Mutating a Minibinder Against a HupH Hydrogenase Expression Protein

The surface covered by the binder consisted of a helical face and neighbouring loops on the HupH hydrogenase expression protein C-terminal domain-containing protein of Rhodoblastus sp. Nothing was measured at the bench: all structures and effects described here came from computational prediction.

Target sequence: MMTQTLHASIPQEPPRLTGMSDAVFAEVAARLAEVVAGASAPPIELTAMPLTSEDRADLEQRLGRGEVFATIESAGRSEVWETQFSGVWFVRHFGENDRTASECIEFGAAPAILFSHRADMAAAARRLATALQPANAHETTDH

Starting binder, 68 residues: PNVPPEPGHFYFQWPDGDVYRITPRIAEYYLENVRDPDDIVFYVDEDGNVLEDEEAERVAEEVLERLR

The target helix presented Met20, Asp22, Ala23, Val24, Ala26, Glu27 and Ala30, while the loops supplied Thr18, Gly19, Met49 and Pro50. Each step mutated the binder and was compared with the parent sequence, the best design up to that point.

The first step combined Ile26Trp and Tyr30Glu in the binder's first helix. Ile26 had rested on target Ala23, Val24 and Glu27, and Tyr30 on target Met20. The predicted effect was strongly negative, and the variant could not be docked reliably. Tryptophan may have been too bulky, or glutamate poorly suited to a nonpolar neighbour.

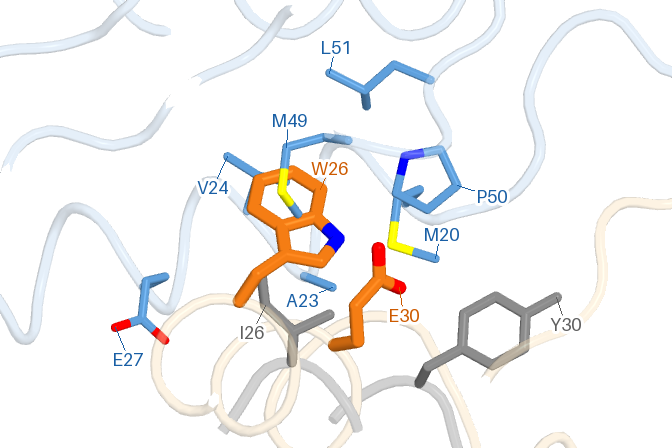
Ile26Trp and Tyr30Glu on the parent pose near target Met20, Ala23, Val24 and Glu27, with old side chains gray, new ones orange and target residues blue. Throughout, dashed lines are the polar contacts of just the one model drawn; the text counts only contacts that most of the models share.

Next came Phe12Tyr, in the first strand, where the phenylalanine touched target Met20 and Pro50. This mutation was predicted to diminish binding greatly, leaving no dependable model of the complex. The added hydroxyl probably fitted badly against these nonpolar side chains.

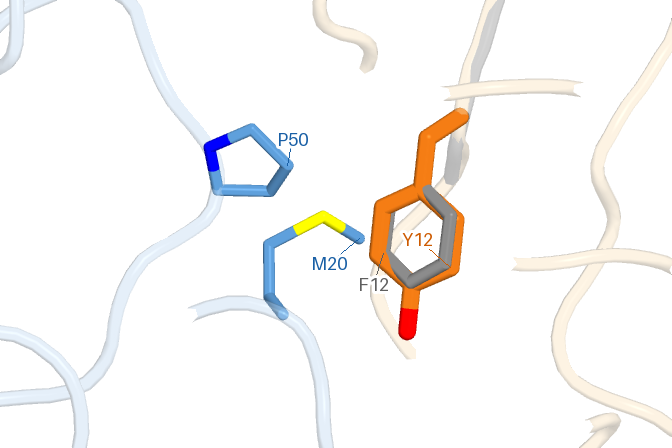
Phe12Tyr on the parent pose, beside target Met20 and Pro50.

Phe12Val, Thr23Asn and Tyr29Met were made together. Phe12 lay against target Met20 and Pro50, the loop residue Thr23 hydrogen-bonded to target Glu27, and Tyr29 in the first helix covered target Asp22, Ala23 and Ala26. The modelled interface deteriorated sharply, and the binder's position became uncertain. With two rings removed and a hydrogen-bonding residue altered, no single cause could be assigned.

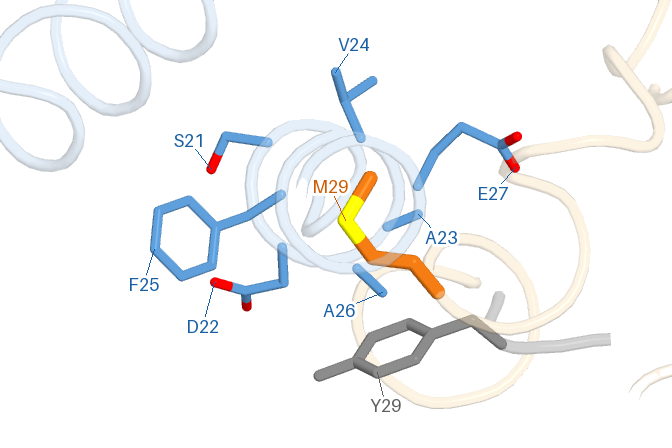
Tyr29Met on the parent pose, near target Asp22, Ala23 and Ala26.

Arg25Ile replaced an arginine in the first helix that formed a salt bridge with target Glu27 and also touched target Ala30. The mutation was predicted to boost binding, and it entered the parent sequence. Ile25 lay against target Ala26 and Glu27. An exposed salt bridge competes with water and often contributes little, so a compact hydrophobic group against the helix may have been worth more.

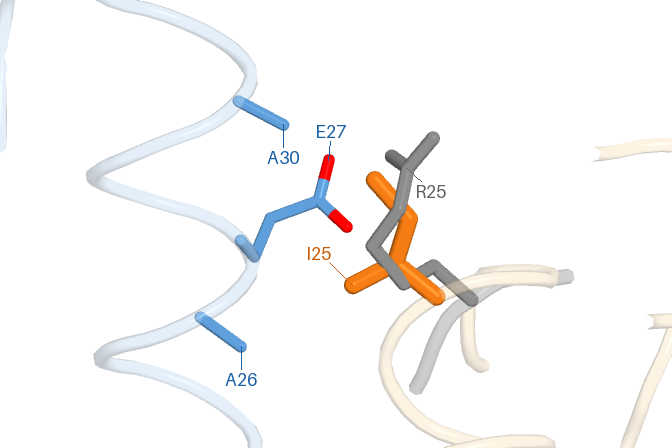
Arg25Ile with target Ala26, Glu27 and Ala30.

The following step joined Phe12Tyr, Tyr29His and Asp53Glu. Phe12 contacted target Met20 and Pro50, Tyr29 contacted target Asp22, Ala23 and Ala26, and Asp53, in a loop, had no regular partner. A large negative effect was predicted, with no trustworthy binding orientation. Phe12Tyr had been damaging alone and could account for this, so little was learned about its companions.

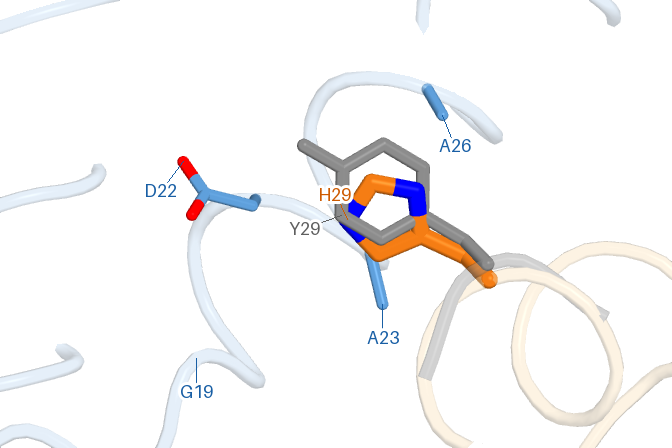
Tyr29His near target Gly19, Asp22, Ala23 and Ala26.

Phe12Tyr was then made alone in the Ile25 parent, again altering the ring against target Met20 and Pro50. The modelled interface deteriorated markedly. Tyr12 kept both partners, while binder Trp14 reached target Leu51 and binder Tyr20 reached target Ala48. Contacts alone did not explain the loss, but the cost of shielding a hydroxyl from water might.

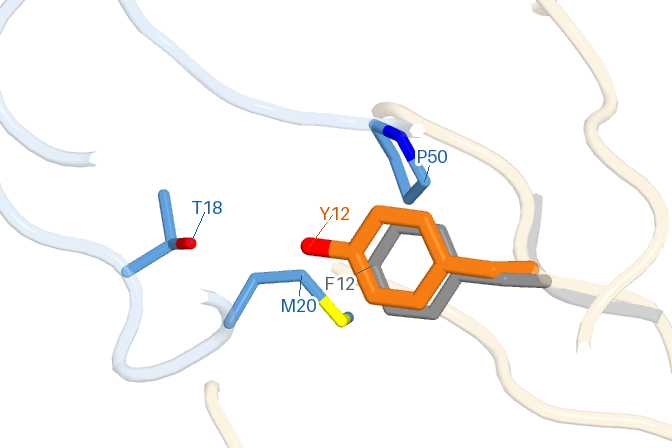
Phe12Tyr with target Thr18, Met20 and Pro50.

Trp14Gln changed another residue of the first strand, whose indole lay on target Pro50. Predicted binding was greatly diminished, and no convincing complex emerged. Proline stacks well on aromatic rings, and a flexible, polar glutamine presumably could not provide the same flat surface.

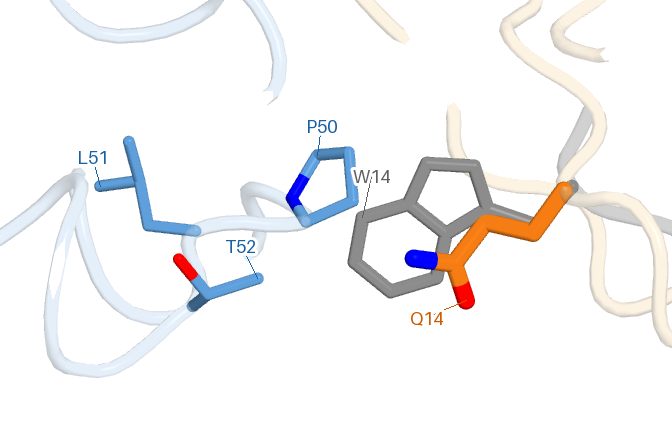
Trp14Gln beside target Pro50, Leu51 and Thr52.

Asp16Leu was paired with Tyr29Leu. Asp16 sat in a loop without lasting target contact, whereas Tyr29 covered target Asp22, Ala23 and Ala26. The predicted effect was severely negative, and the binding mode was unresolved. Leucine may have covered that patch less well than a ring, although losing Asp16 could also have disturbed the binder's loop.

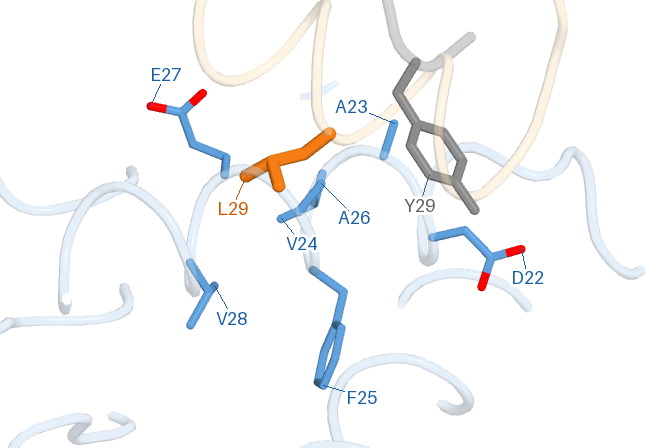
Tyr29Leu on the parent pose, near target Asp22, Ala23 and Ala26.

Tyr29Arg altered only the residue lying over target Asp22, Ala23 and Ala26. It was predicted to diminish binding greatly, and the binder could not be placed with confidence. Although arginine could in principle pair with the aspartate, its long, charged side chain was probably a poor cover for the alanines.

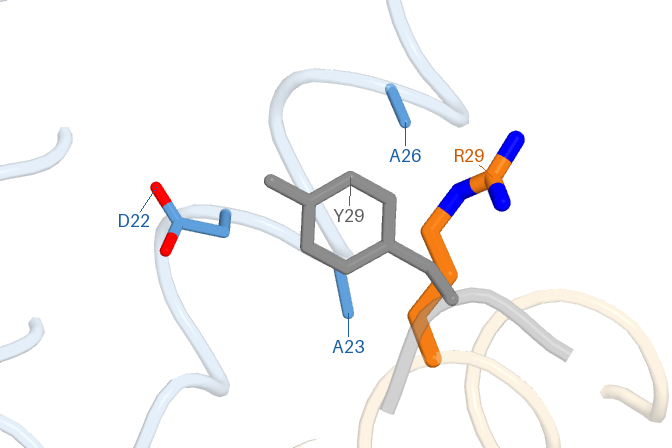
Tyr29Arg with target Asp22, Ala23 and Ala26.

Pro1Ala, Tyr20Gln and Ile25Val made up the next step. Pro1 had no steady partner, Tyr20 in the second strand lay on target Met49 and Pro50, and Ile25 touched target Ala26 and Glu27. The modelled interface deteriorated. The binder shifted, with Gln20 touching Pro50 and hydrogen-bonding to the backbone of target Ala48 and Met49. Val25 added target Ala30, and Ala1 remained unengaged. Elsewhere, binder Tyr30 hydrogen-bonded to the backbone of target Thr18. These new bonds may not have repaid the lost aromatic packing, though the valine could have shared responsibility.

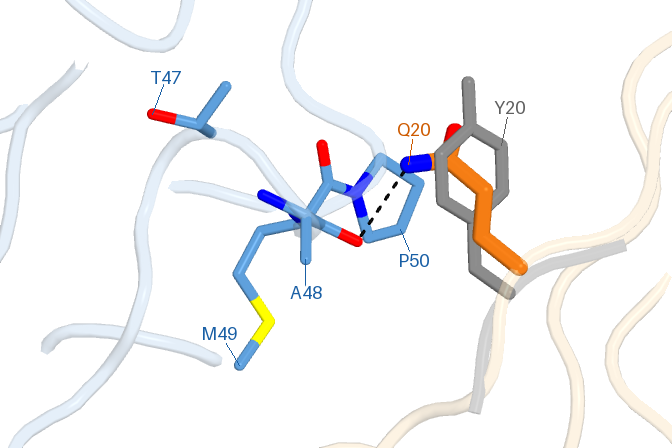
Tyr20Gln beside target Ala48, Met49 and Pro50.

Tyr29Phe and Tyr30Phe removed the hydroxyls from adjacent rings, the former over target Asp22, Ala23 and Ala26 and the latter on target Met20. For this pair the predicted effect was strongly negative, and no reliable complex was obtained. A polar group probably mattered on at least one ring, although neither had shown a hydrogen bond to the target in the parent.

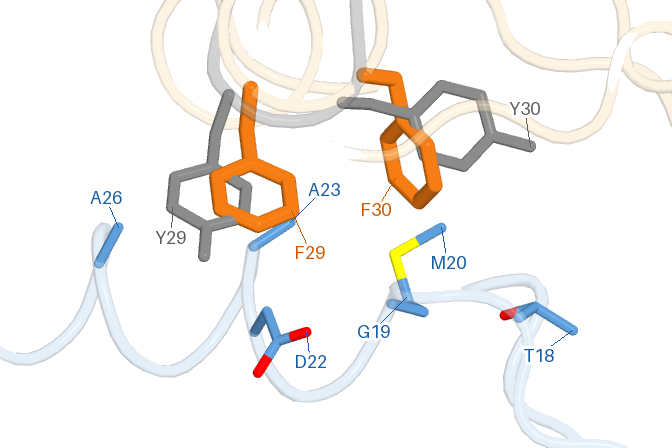
Tyr29Phe and Tyr30Phe near target Met20, Asp22, Ala23 and Ala26.

Ile25Val was combined with Tyr30Leu. Ile25 had touched target Ala26 and Glu27, and Tyr30 target Met20. Together they were predicted to diminish binding. The old partners remained, Val25 added target Ala30, and Leu30 added target Ala23. The contact pattern gave no clear explanation, although both smaller side chains may have packed less snugly.

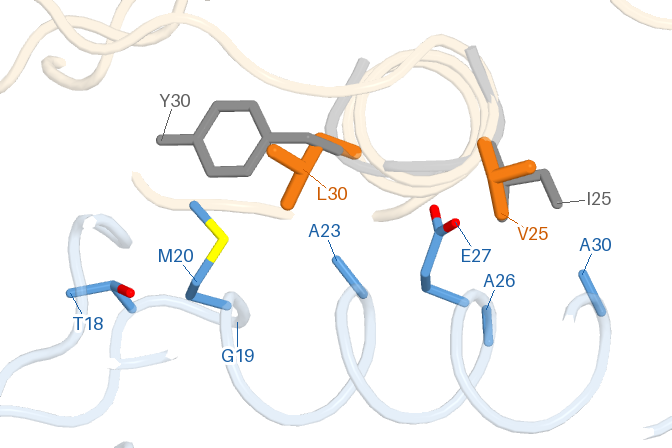
Ile25Val and Tyr30Leu with target Met20, Ala23, Ala26, Glu27 and Ala30.

Ile25Tyr put an aromatic ring where isoleucine met target Ala26 and Glu27. The modelled interface deteriorated severely, and the docking became unreliable. The site had accommodated a flexible arginine and smaller branched residues, so the rigid bulk of the ring was a plausible cause.

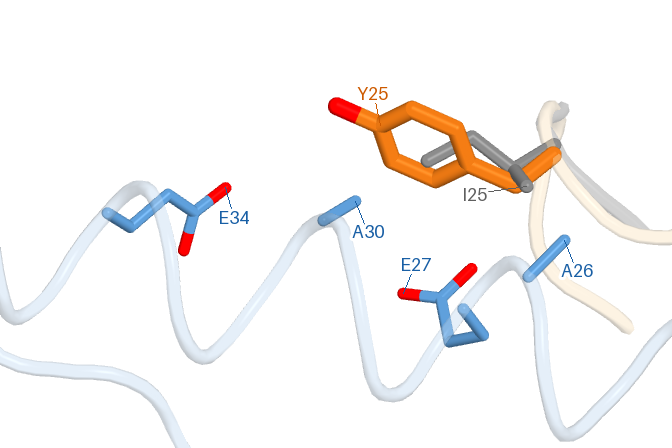
Ile25Tyr on the parent pose, near target Ala26, Glu27 and Ala30.

Phe12Met exchanged the ring against target Met20 and Pro50 for a flexible nonpolar chain. The predicted effect was large and negative. Met12 nevertheless reached the same partners, and binder Tyr20 gained target Ala48. Together with the tyrosine results, this suggested that the site needed both the shape and the nonpolar character of phenylalanine.

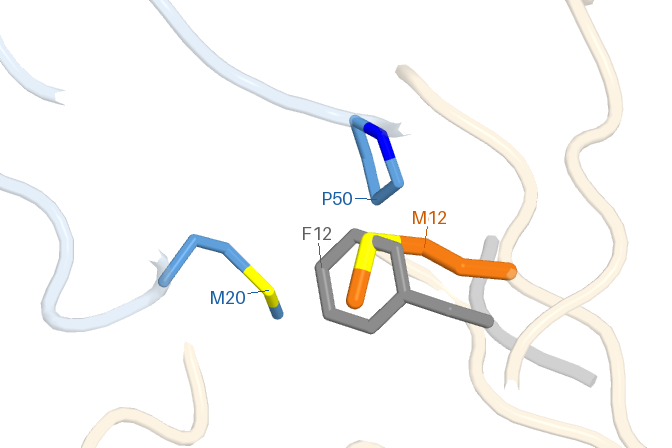
Phe12Met with target Met20 and Pro50.

Thr23His and Val34Ser changed two loop residues. Thr23 had hydrogen-bonded to target Glu27, and Val34 had touched target Gly19. The pair was predicted to diminish binding greatly, and no well-defined pose remained. Histidine may have been unable to reproduce the short reach of the threonine hydroxyl, but the serine's part could not be separated.

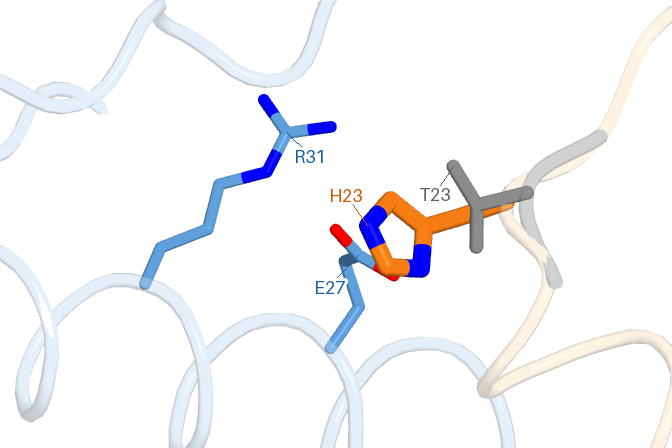
Thr23His on the parent pose, beside target Glu27 and Arg31.

Tyr29His was next paired with Val34Thr, altering the residue over target Asp22, Ala23 and Ala26 and the one against target Gly19. The modelled interface improved, and both mutations joined the parent sequence. His29 kept the tyrosine's partners, Thr34 made no steady target contact, and binder Tyr20 gained target Ala48. A small polar ring may have suited the border between aspartate and alanines, while threonine may have suited an exposed loop. Neither could be credited alone, but the earlier loss involving His29 now seemed more likely due to Phe12Tyr.

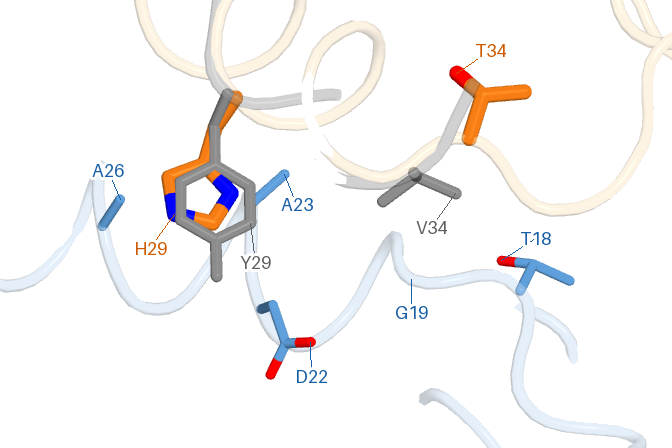
Tyr29His and Val34Thr with target Gly19, Asp22, Ala23 and Ala26.

Trp14Tyr and His29Ile followed. In this parent Trp14 spanned target Thr18, Pro50 and Thr52, and His29 covered target Asp22, Ala23 and Ala26. The predicted effect was negative. Tyr14 touched only Pro50, also hydrogen-bonding to its backbone, Ile29 retained only Ala23, and binder Tyr30 lost contact with target Gly19. Reduced coverage at either mutated position could have outweighed the new bond.

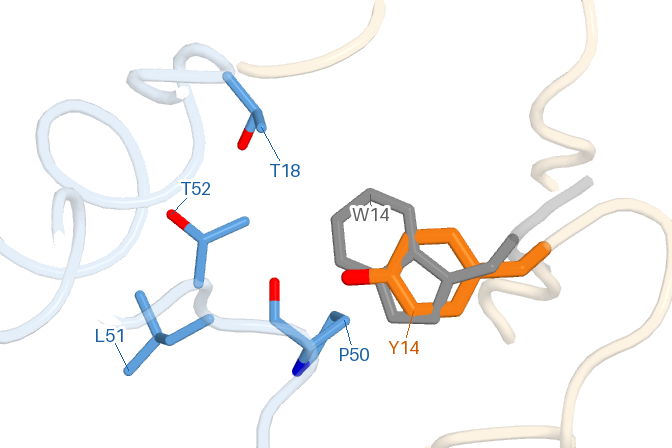
Trp14Tyr near target Thr18, Pro50, Leu51 and Thr52.

Pro4Ile, Ile40Val and Val63Ile lay in a loop, the third strand and the second helix, respectively, and none of the original residues consistently touched the target. The combination was predicted to boost binding and was retained. The replacements also made no steady target contact, so the interface offered no explanation. An indirect effect on the binder's own packing was possible.

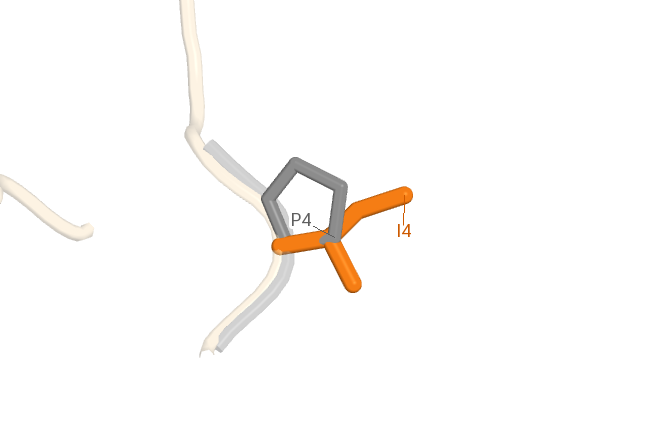
Pro4Ile, with no target residue close enough to be drawn.

This last variant was the best overall, carrying Pro4Ile, Arg25Ile, Tyr29His, Val34Thr, Ile40Val and Val63Ile. Its interface was modelled with confidence and was greatly improved over that of the starting design.

Final binder: PNVIPEPGHFYFQWPDGDVYRITPIIAEHYLENTRDPDDVVFYVDEDGNVLEDEEAERVAEEILERLR

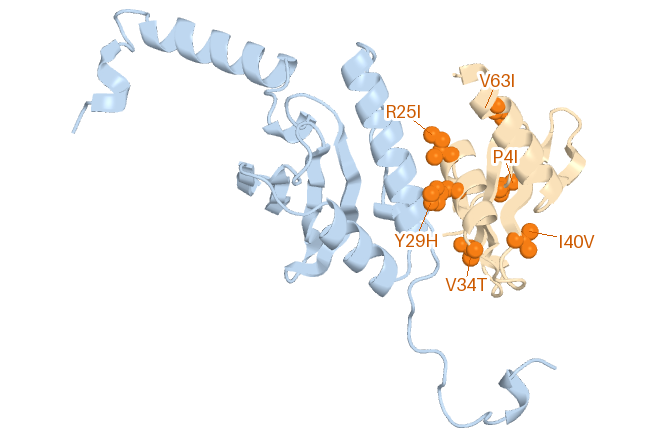
The final complex, with the target pale blue, the binder pale orange and side chains that differ from the start as orange spheres.

The predictions favored a binder that surrounded target Pro50 with large, mostly aromatic side chains. Binder Phe12 bridged it to target Met20, Trp14 extended to target Thr18 and Thr52, Tyr20 covered target Ala48 and Met49, and Ile22 completed the cluster. Along the target helix, they favored isoleucine at binder positions 25 and 26, a polar ring at 29, and Tyr30 against target Gly19 and Met20. Thr23 supplied a hydrogen bond to target Glu27, whereas the salt bridge to that residue was dispensable.

The clearest changes to avoid, by prediction, were tyrosine or methionine at binder position 12, glutamine at 14, tyrosine at 25 and arginine at 29. The preferences at binder positions 20, 23, 26 and 30 were less certain, since these were changed only in combination. Overall, the models favored well-fitted rings and compact hydrophobic side chains, and additional contacts or hydrogen bonds did not by themselves make a better design.